The target is a GCN5-type N-acetyltransferase from Salinisphaera hydrothermalis, possibly one domain of the full protein. The binder is an antibody Fv, with VH and VL each numbered sequentially from its first residue.

Target sequence: MPGDQTVSITRVPAAERALIHDLYPTYIEAMSAFVSVPTTADGALRFDPAWQEPHHHPYAIRCGQHLAGFALLRPAAADTGIHDMGQFFVRPEYRRAGVGERAARLCLAAHPGHWQIRVLLNNQPALSFWEHVIAAATGGTYTATQEFDEDLRMQFFRFAC

Starting Fv: VH: DVHLQESGPGLVKPSQSLSLTCYVTGYSISRIFVSTWIRQFPGNKLEWMGYILLSGTSNYNPSLKNRISITRDTSKNQFFLKLNSVTAEDTASYYCAAELNNYKNPIEYWGQGTTLTVSS VL: QIVLTQSPAIMSASPGEKVTLTCSASSTVKRNNLYWYQQKPGSSPKLWIYSASNRASGVPARFSGSGSGTSYSLTISSLEAEDGASYFCHQFRNKIRTFGGGTKLEIK

Co-folded model of the target and the binder:
């Protein structure tokens, strides 16, 4: 259990999107506690905008050479210049070694500017995680508001870094 | 427990504005996720008018969007409805309502309603 | 904006009968965001069913909700005199809420 492996993010080209699609069942298992999600038969296709739309940044998260998760960054809205974390997932095996926090910081550092991160209000672990990451990255200078994202109740973190 | 009570003038003349207050007791409005206005016409039809969220963001029924304003005052534990340019068609019973922490999004808590008549 | 249609506006039935109230949507409604409200004269509406099929607290077991897509129903398995009321279906989608026109259930 070497705890000293380097965490990295690497852009995943469209030809290699199967790398991320293969993690979809594990991602859905984690998310199903909080929201209704599509079945595995066609559900991974909801990730395909990451390779089809402008200003999307699909990253693989690695711990050493091992695939630890993904981050599918997107614009918050067309033509705003605001980054959104999109889907961020770390495999259960890697969650206790600070892999998630290090990967999140790498994403923020790779895309300076204004950010939005949306978190389901019933997902307490994710709320705690993102508040910690954002507070550390901004020195506490961020806003957190509760809004509807369609019919989902979400915390919207907004900040610059 | 959340208790909501509407208050208003009862009678308004056409072309004027109606203003209603929702008095909230037993719960802080700063902990209410959605504060909502609904009206019920004389034929029993219900119409959702709009809401204001905990964040201060408002959203309105498109049929009312140029005439309606929903606001709140957390220091008074109250939220408000203003409807401009009223006609007889705005005669209805008006309810304030609240949604708390139920992520299934029902309109959970309703006031008793207050009747508002628009008549010359 | 989704239109919910409840027809007829008035329905009569006797105690002990099985009653089914219908709600038809102009386009697909999320089942999790389909509700029923009961309203008695002089009172405000009361949450009765949420997520299409879940009874709100205190709602008798004789009430059941069902449906998906554009077609939903509220069924009373054996009508009781206290069930006379207006029943409204209600939905929430894209931050907009709409109500059906209601069905007034009268007890013979």
């Amino acid at each position: 259990m070497p705890g000293d492996q380097t965490v990295s993010i690497t852009r995943v080209p469209a030809a290699e999107r199967a790398l991320i699609h293969d993690l979809y069942p594990t991602y859905i298992e984690a998310m199903s506690a909080f929201v209704s999600v599509p079945t595995t038969a066609d559900g991974a296709l909801r990730f395909d905008p990451a390779w089809q739309e402008p200003h999307h940044h699909p990253y693989a998260i690695r711990c050493g050479q091992h695939l630890a998760g993904f981050a599918l960054l997107r614009p918050a809205a067309a033509d705003t210049g605001i980054h959104d974390m999109g889907q961020f997932f770390v495999r259960p095996e890697y969650r206790r070694a600070g892999v998630g926090e290090r990967a999140a910081r790498l994403c923020l550092a790779a895309h300076p500017g204004h950010w939005q991160i949306r978190v389901l209000l019933n997902n307490q672990p994710a709320l705690s995680f993102w508040e910690h990451v954002i507070a550390a990255a901004t020195g506490g200078t961020y806003t957190a508001t509760q809004e509807f994202d369609e019919d989902l109740r979400m915390q919207f973190f907004r900040f610059a870094c | 427990d959340v208790h909501l009570q509407e208050s208003g003038p009862g009678l308004v003349k056409p072309s004027q504005s109606l203003s209603l207050t929702c008095y909230v007791t037993g719960y802080s409005i700063s902990r209410i996720f959605v504060s909502t206005w609904i009206r019920q016409f004389p034929g029993n039809k219900l119409e959702w008018m709009g809401y204001i969220l905990l964040s201060g963001t408002s959203n309105y029924n498109p049929s009312l969007k140029n005439r309606i304003s929903i606001t709140r005052d957390t220091s008074k534990n109250q939220f408000f409805l203003k409807l401009n340019s009223v006609t007889a068609e705005d005669t209805a019973s008006y309810y304030c309502a609240a949604e708390l922490n139920n992520y299934k999004n029902p309109i959970e808590y309703w006031g008793q309603g207050t009747t508002l008549t628009v008549s010359s | 904006q989704i239109v919910l249609t409840q027809s007829p506006a008035i329905m009569s039935a006797s105690p002990g009968e099985k009653v089914t109230l219908t709600c038809s949507a102009s386009s697909t409604v999320k089942r999790n965001n389909l509700y029923w409200y009961q309203q008695k004269p002089g009172s405000s509406p009361k949450l009765w069913i949420y997520s299409a099929s879940n009874r709100a607290s205190g709602v008798p077991a004789r009430f059941s909700g069902s449906g998906s897509g554009t077609s939903y129903s509220l069924t009373i398995s054996s009508l009781e005199a206290e069930d006379g009321a207006s029943y409204f279906c209600h939905q929430f989608r894209n931050k907009i809420r709409t109500f059906g026109g209601g069905t007034k259930l009268e007890i013979k």

The site centres on target strand residues A144 to F148, L152 and R153, and the acidic loop residues E150 and D151. Around them lie V35, S36, L121, N122 and Q124. Every structure and binding effect here is a model's estimate, and none has been measured. Each round is compared with the parent sequence, the best design up to that point.

## Round 1: VH 33, 53 and 102

What do VH F33R, L53M and N102G do together? F33 lies against target L121, Q146, F148 and R153, L53 touches E147 and F148, and N102 makes a backbone hydrogen bond to R153.

Computed binding goes down sharply, and the model cannot place the Fv reliably. An arginine near target R153 may be repelled, but no mutation is tested alone.

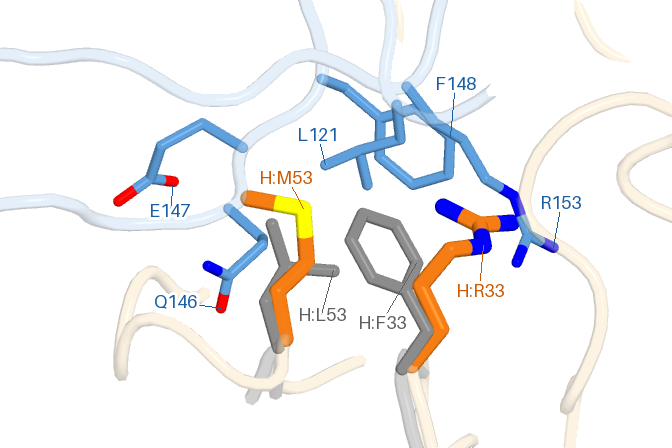
VH F33R and L53M overlaid on the parent pose near target L121, Q146, E147, F148 and R153, with old side chains gray, new ones orange and target residues blue. Throughout, dashed lines are the polar contacts of just the one model drawn; only those that persist from model to model count as bonds in the text.

## Round 2: VL 92

How does VL F92L fare? The phenylalanine rests against target F148 and D151.

Predicted binding is much weaker. L92 keeps D151 but loses F148, and VL R97 now sits near the similarly charged target R153. VH N102 loses its bond to R153, and VH Y103 leaves L121 and R153. In these surroundings, the smaller side chain seems to leave F148 poorly supported.

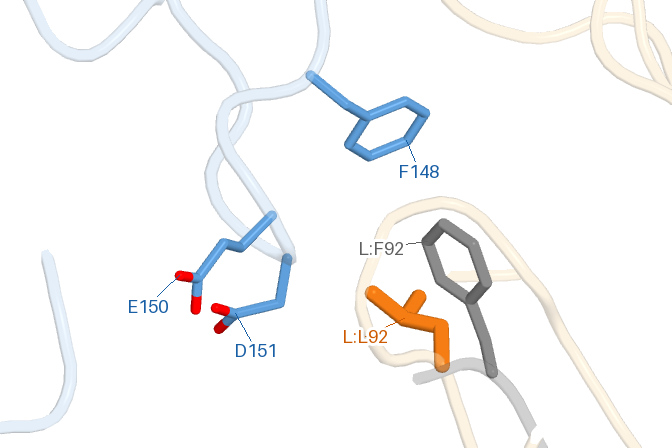
VL F92L beside target F148, E150 and D151.

## Round 3: VH 104

What follows from VH K104G? This CDR-H3 lysine has no lasting contact with the target.

The variant scores below the parent sequence. G104 grazes target R153, while VH L100 and N102 lose their backbone bonds to it and VH Y103 leaves L121. Glycine may let the loop rearrange without gaining much in return.

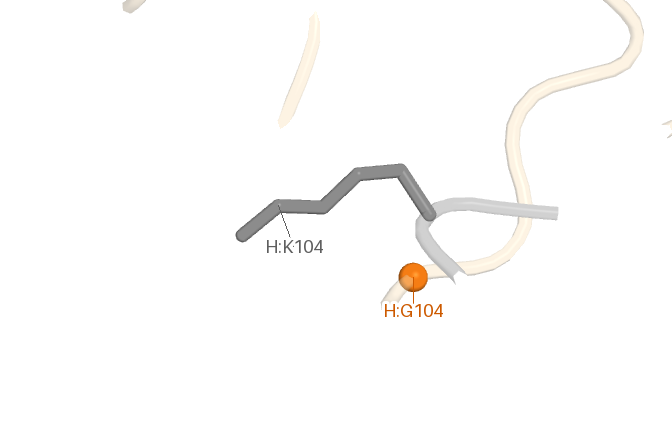
VH K104G, with no target residue close enough to be drawn.

## Round 4: VH 102 and 103, VL 92

What happens with VH N102L, VH Y103E and VL F92L? N102 bonds to target R153 through backbone, Y103 touches L121, N122 and R153, and F92 touches F148 and D151.

Computed binding falls steeply, leaving no dependable model of the complex. F92L is already costly alone in this parent, so the share of the VH mutations is unknown.

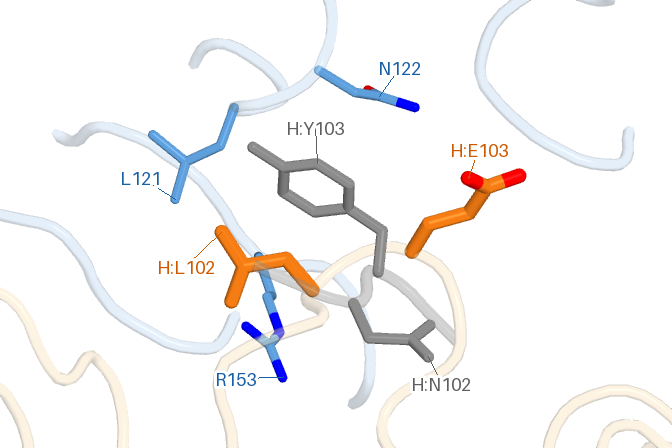
VH Y103E and N102L overlaid on the parent pose near target L121, N122 and R153.

## Round 5: VH 55

What is the effect of VH S55N? The serine hydrogen-bonds to target E147.

Predicted binding is far weaker. N55 only brushes T145, Q146 and E147. VH L54 gains contact with Q146, but VH L53 and T57 both lose E147, and VH N102 loses its bond to R153. The longer amide probably fits poorly where a small hydroxyl meets the glutamate.

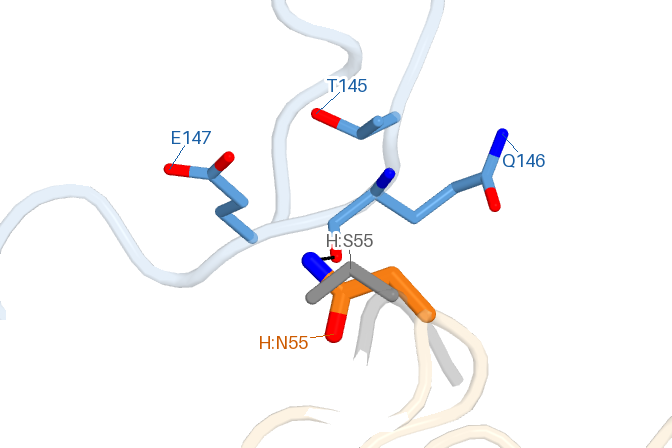
VH S55N beside target T145, Q146 and E147.

## Round 6: VH 33 and 51, VL 92

Where do VH F33D, VH Y51F and VL F92L lead? All three original rings touch target F148. F33 also reaches L121, Q146 and R153, and F92 reaches D151.

This design scores far below its parent, and its placement is uncertain. Removing rings on both chains plausibly strips the cover from F148, though the individual costs cannot be separated.

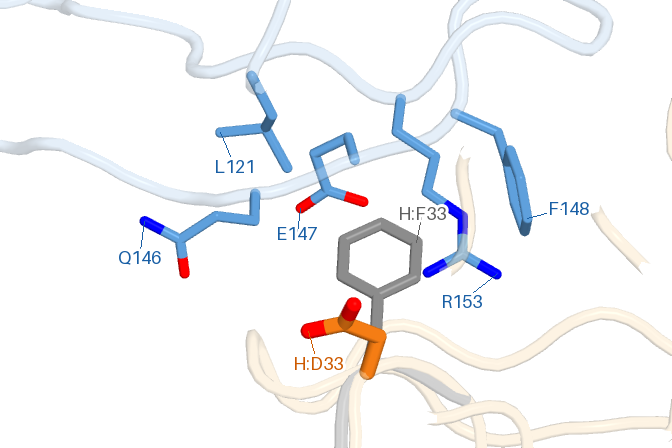
VH F33D overlaid on the parent pose near target L121, Q146, E147, F148 and R153.

## Round 7: VH 102

What does the extra methylene of VH N102Q do? The asparagine makes a backbone hydrogen bond to target R153.

Computed binding goes down. Q102 only skims R153. VH N101 gains a backbone bond to it and VL N33 settles against D151, but VH L100 loses its R153 bond and VH Y103 leaves L121 and R153. The side chain probably influences the loop's shape.

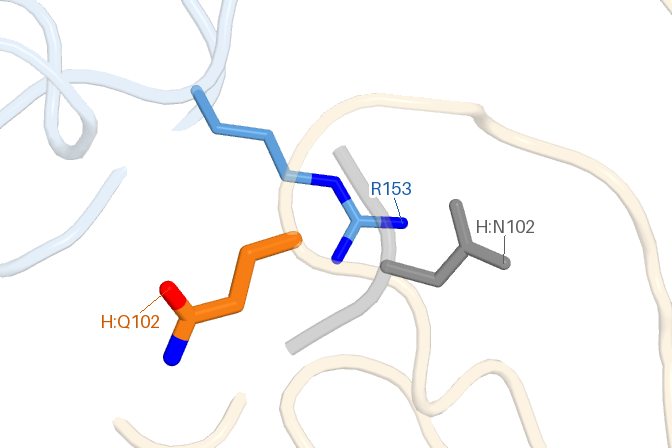
VH N102Q beside target R153.

## Round 8: VH 51

How does the interface respond to VH Y51I? The tyrosine sits against target F148.

Predicted binding is much weaker, with no trustworthy pose. This mutation comes alone, so the loss belongs to it. A short, branched isoleucine likely cannot supply the reach and flat surface of the ring.

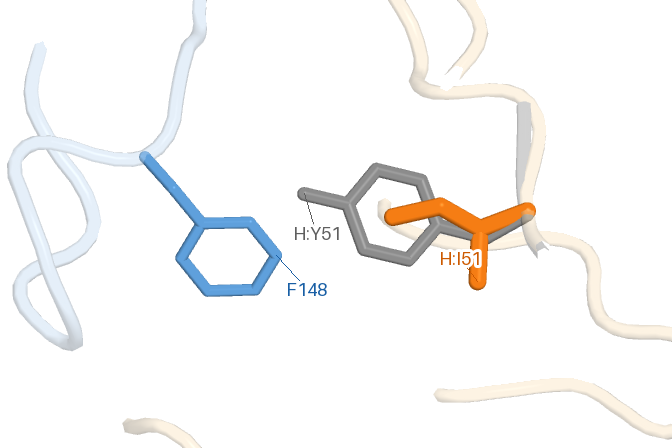
VH Y51I overlaid on the parent pose beside target F148.

## Round 9: VH 54 and 106, VL 31

What comes of VH L54Q, VH P106G and VL R31Y? L54 just grazes target Q146, and neither P106 nor R31 keeps a contact.

Computed binding goes up, and all three enter the parent sequence. The pose shifts. Q54 lies against Q146 and hydrogen-bonds to its backbone, Y31 covers V35, D151 and L152, and G106 stays off the target. VH S55 nestles against E147, VH N105 against R153, and VL N33 bonds to the D151 backbone. These gains presumably outweigh the lost bonds from VH L100 and N102 to R153 and the departure of VH Y103 from L121, though no single mutation can be credited.

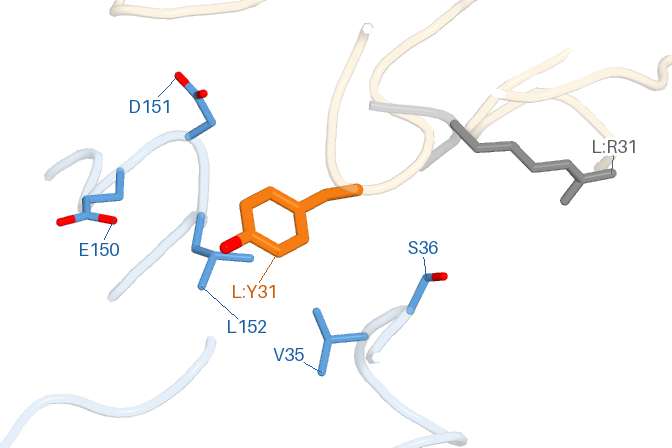
VL R31Y near target V35, S36, E150, D151 and L152, with the old binder overlaid on the new pose.

## Round 10: VH 103, VL 93 and 94

How do VH Y103L, VL R93I and VL N94L fare? Y103 now only brushes target N122, R93 brushes D151, and N94 makes a backbone bond to D151.

The result scores below the parent sequence. L103 rests on N122, I93 still grazes D151, and L94 keeps the backbone bond, so the contacts do not explain the drop. Losing a positive charge near D151 may contribute.

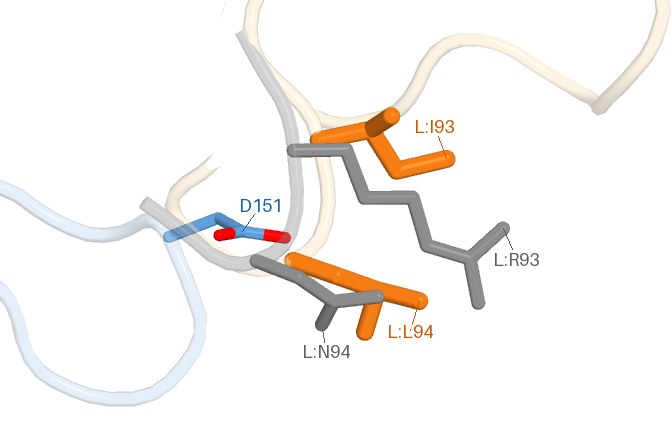
VL N94L and R93I beside target D151.

## Round 11: VH 53 and 101, VL 94

What happens with VH L53G, VH N101F and VL N94S? L53 touches target E147 and F148, N101 touches Q146, and N94 bonds to D151 through backbone.

Computed binding drops heavily, and the model finds no convincing arrangement. Glycine could leave a gap over F148, or phenylalanine could crowd Q146.

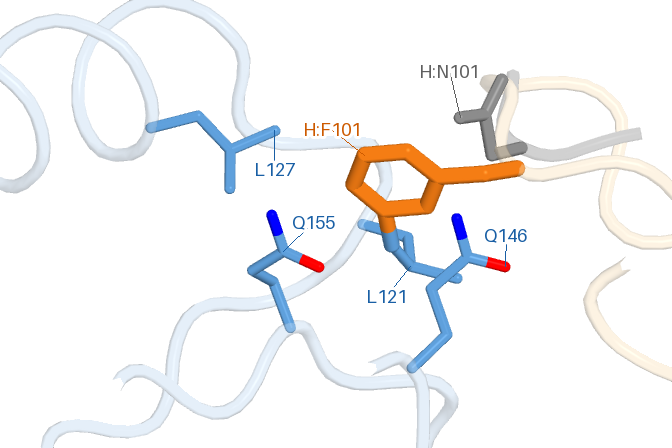
VH N101F near target L121, L127, Q146 and Q155.

## Round 12: VH 101, VL 31 and 92

What about VH N101F with VL Y31N and F92I? N101 meets target Q146, Y31 covers V35, D151 and L152, and F92 meets F148 and D151.

Predicted binding is far weaker, and the pose is unresolved. Lost nonpolar surface on VL is one possible cause. N101F, shared with the previous round, is another.

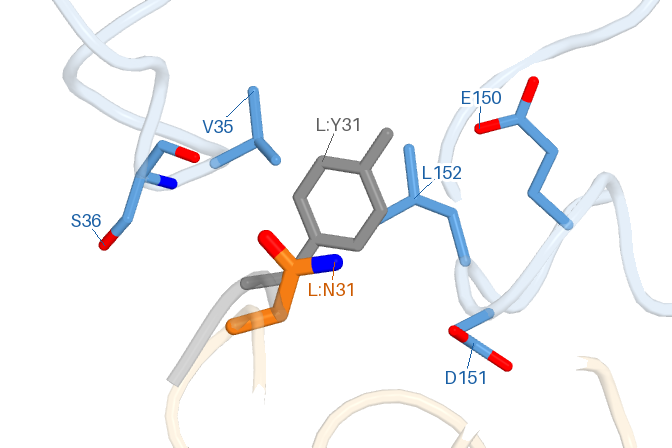
VL Y31N near target V35, S36, E150, D151 and L152.

## Round 13: VH 53, VL 92 and 94

What do VH L53N, VL F92S and VL N94L bring? L53 contacts target E147 and F148, F92 contacts F148 and D151, and N94 has its backbone bond to D151.

The variant scores far below the parent and cannot be positioned with confidence. Small polar groups are probably poor neighbours for the F148 ring, although neither is tested alone.

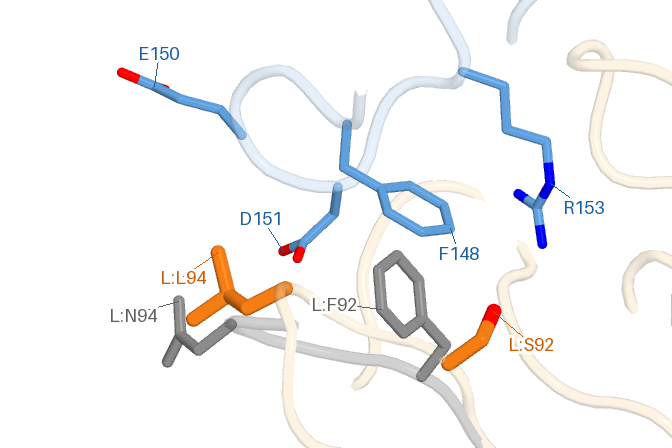
VL F92S and N94L overlaid on the parent pose near target F148, E150, D151 and R153.

## Round 14: VH 57, VL 30 and 92

What is the effect of VH T57S with VL K30R and F92L? T57 hydrogen-bonds to target E147, K30 now only grazes D151, and F92 touches F148 and D151.

Predicted binding is stronger, and all three are carried forward. R30 forms salt bridges with E150 and D151, a plausible source of the gain, while S57 holds no consistent contact. L92 touches F148, which it fails to do in round 2. Whether leucine is tolerated here apparently depends on the pose and the accompanying mutations.

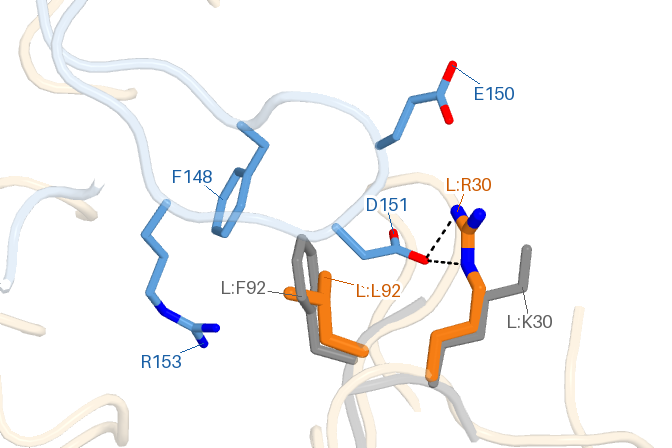
VL F92L and K30R near target F148, E150, D151 and R153.

## Round 15: VH 31 and 33, VL 97

Where do VH R31L, VH F33Y and VL R97I lead? R31 skims target Q146, and F33 lies against L121, Q146, E147, F148 and R153. R97 sits near R153, positive beside positive.

Computed binding goes down. L31 still skims Q146, Y33 keeps the ring's contacts and adds a hydrogen bond to the E147 backbone, and I97 makes no stable contact. An added bond and a removed repulsion look favorable, so the contacts leave this result unexplained.

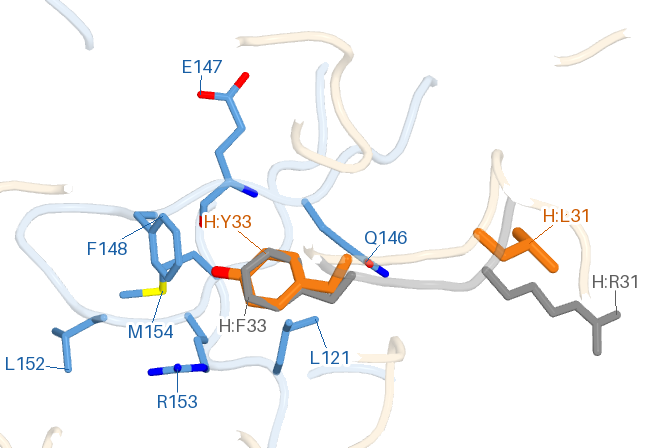
VH F33Y and R31L near target L121, Q146, E147, F148 and R153.

## Round 16: VL 97

What does VL R97F do alone? The arginine still sits close to the positive charge of target R153.

It scores above the parent sequence and is kept. F97 rests against F148, and VH E99 gains close contact with R153. Phenylalanine probably helps both by removing the repulsion and by reaching F148, which isoleucine does not do in round 15.

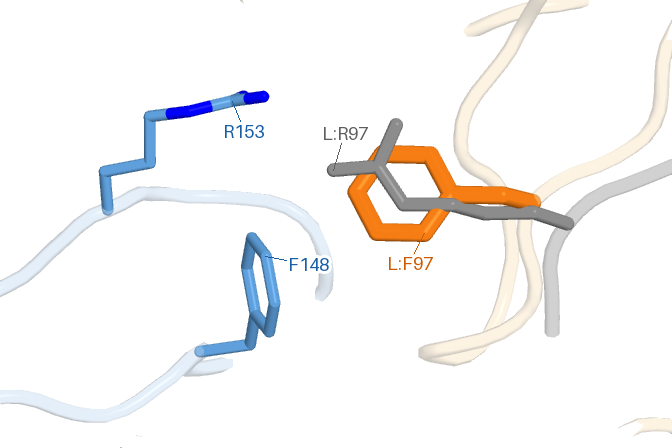
VL R97F beside target F148 and R153.

## The resulting design

The round 16 design is the best overall, with a confidently modelled interface and much stronger predicted binding than the start. It carries VH L54Q, T57S and P106G, and VL K30R, R31Y, F92L and R97F.

Final Fv: VH: DVHLQESGPGLVKPSQSLSLTCYVTGYSISRIFVSTWIRQFPGNKLEWMGYILQSGSSNYNPSLKNRISITRDTSKNQFFLKLNSVTAEDTASYYCAAELNNYKNGIEYWGQGTTLTVSS VL: QIVLTQSPAIMSASPGEKVTLTCSASSTVRYNNLYWYQQKPGSSPKLWIYSASNRASGVPARFSGSGSGTSYSLTISSLEAEDGASYFCHQLRNKIFTFGGGTKLEIK

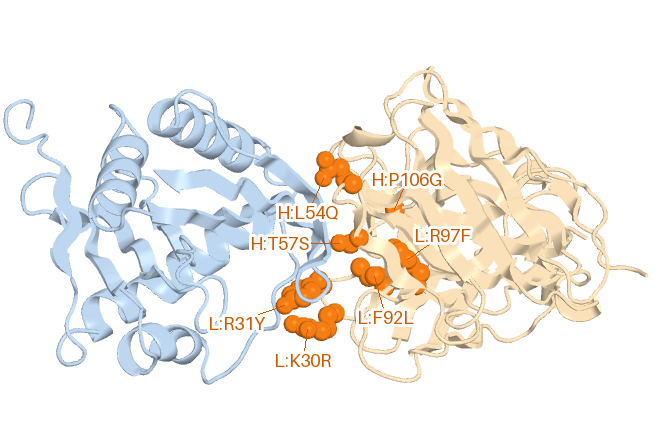
The whole complex, with the target pale blue, the binder pale orange and side chains that differ from the start as orange spheres.

## What the target asks of a binder

The predictions favor a nonpolar enclosure for target F148, built from VH F33, V34, Y51 and L53 and VL L92 and F97. The evidence is clearest for aromatic rings at VH 51 and VL 97. Leucine at VL 92 succeeds only in a changed setting.

Target E147 suits small hydroxyls: VH S55 and, in the final model, S57 both hydrogen-bond to it. VH Q54 bonds to the Q146 backbone, and VL Y31 covers V35 and L152. The acidic loop is matched by positive side chains, with VL R30 and R93 pairing with D151. Target R153 takes the opposite charge from VH E99, plus hydrogen bonds from VL N33 and Y35.

The predictions argue against small or polar replacements around F148, a positive charge beside R153, and asparagine at VH 55. They also counsel care in CDR-H3, where N102Q and K104G each weaken computed binding in the starting design.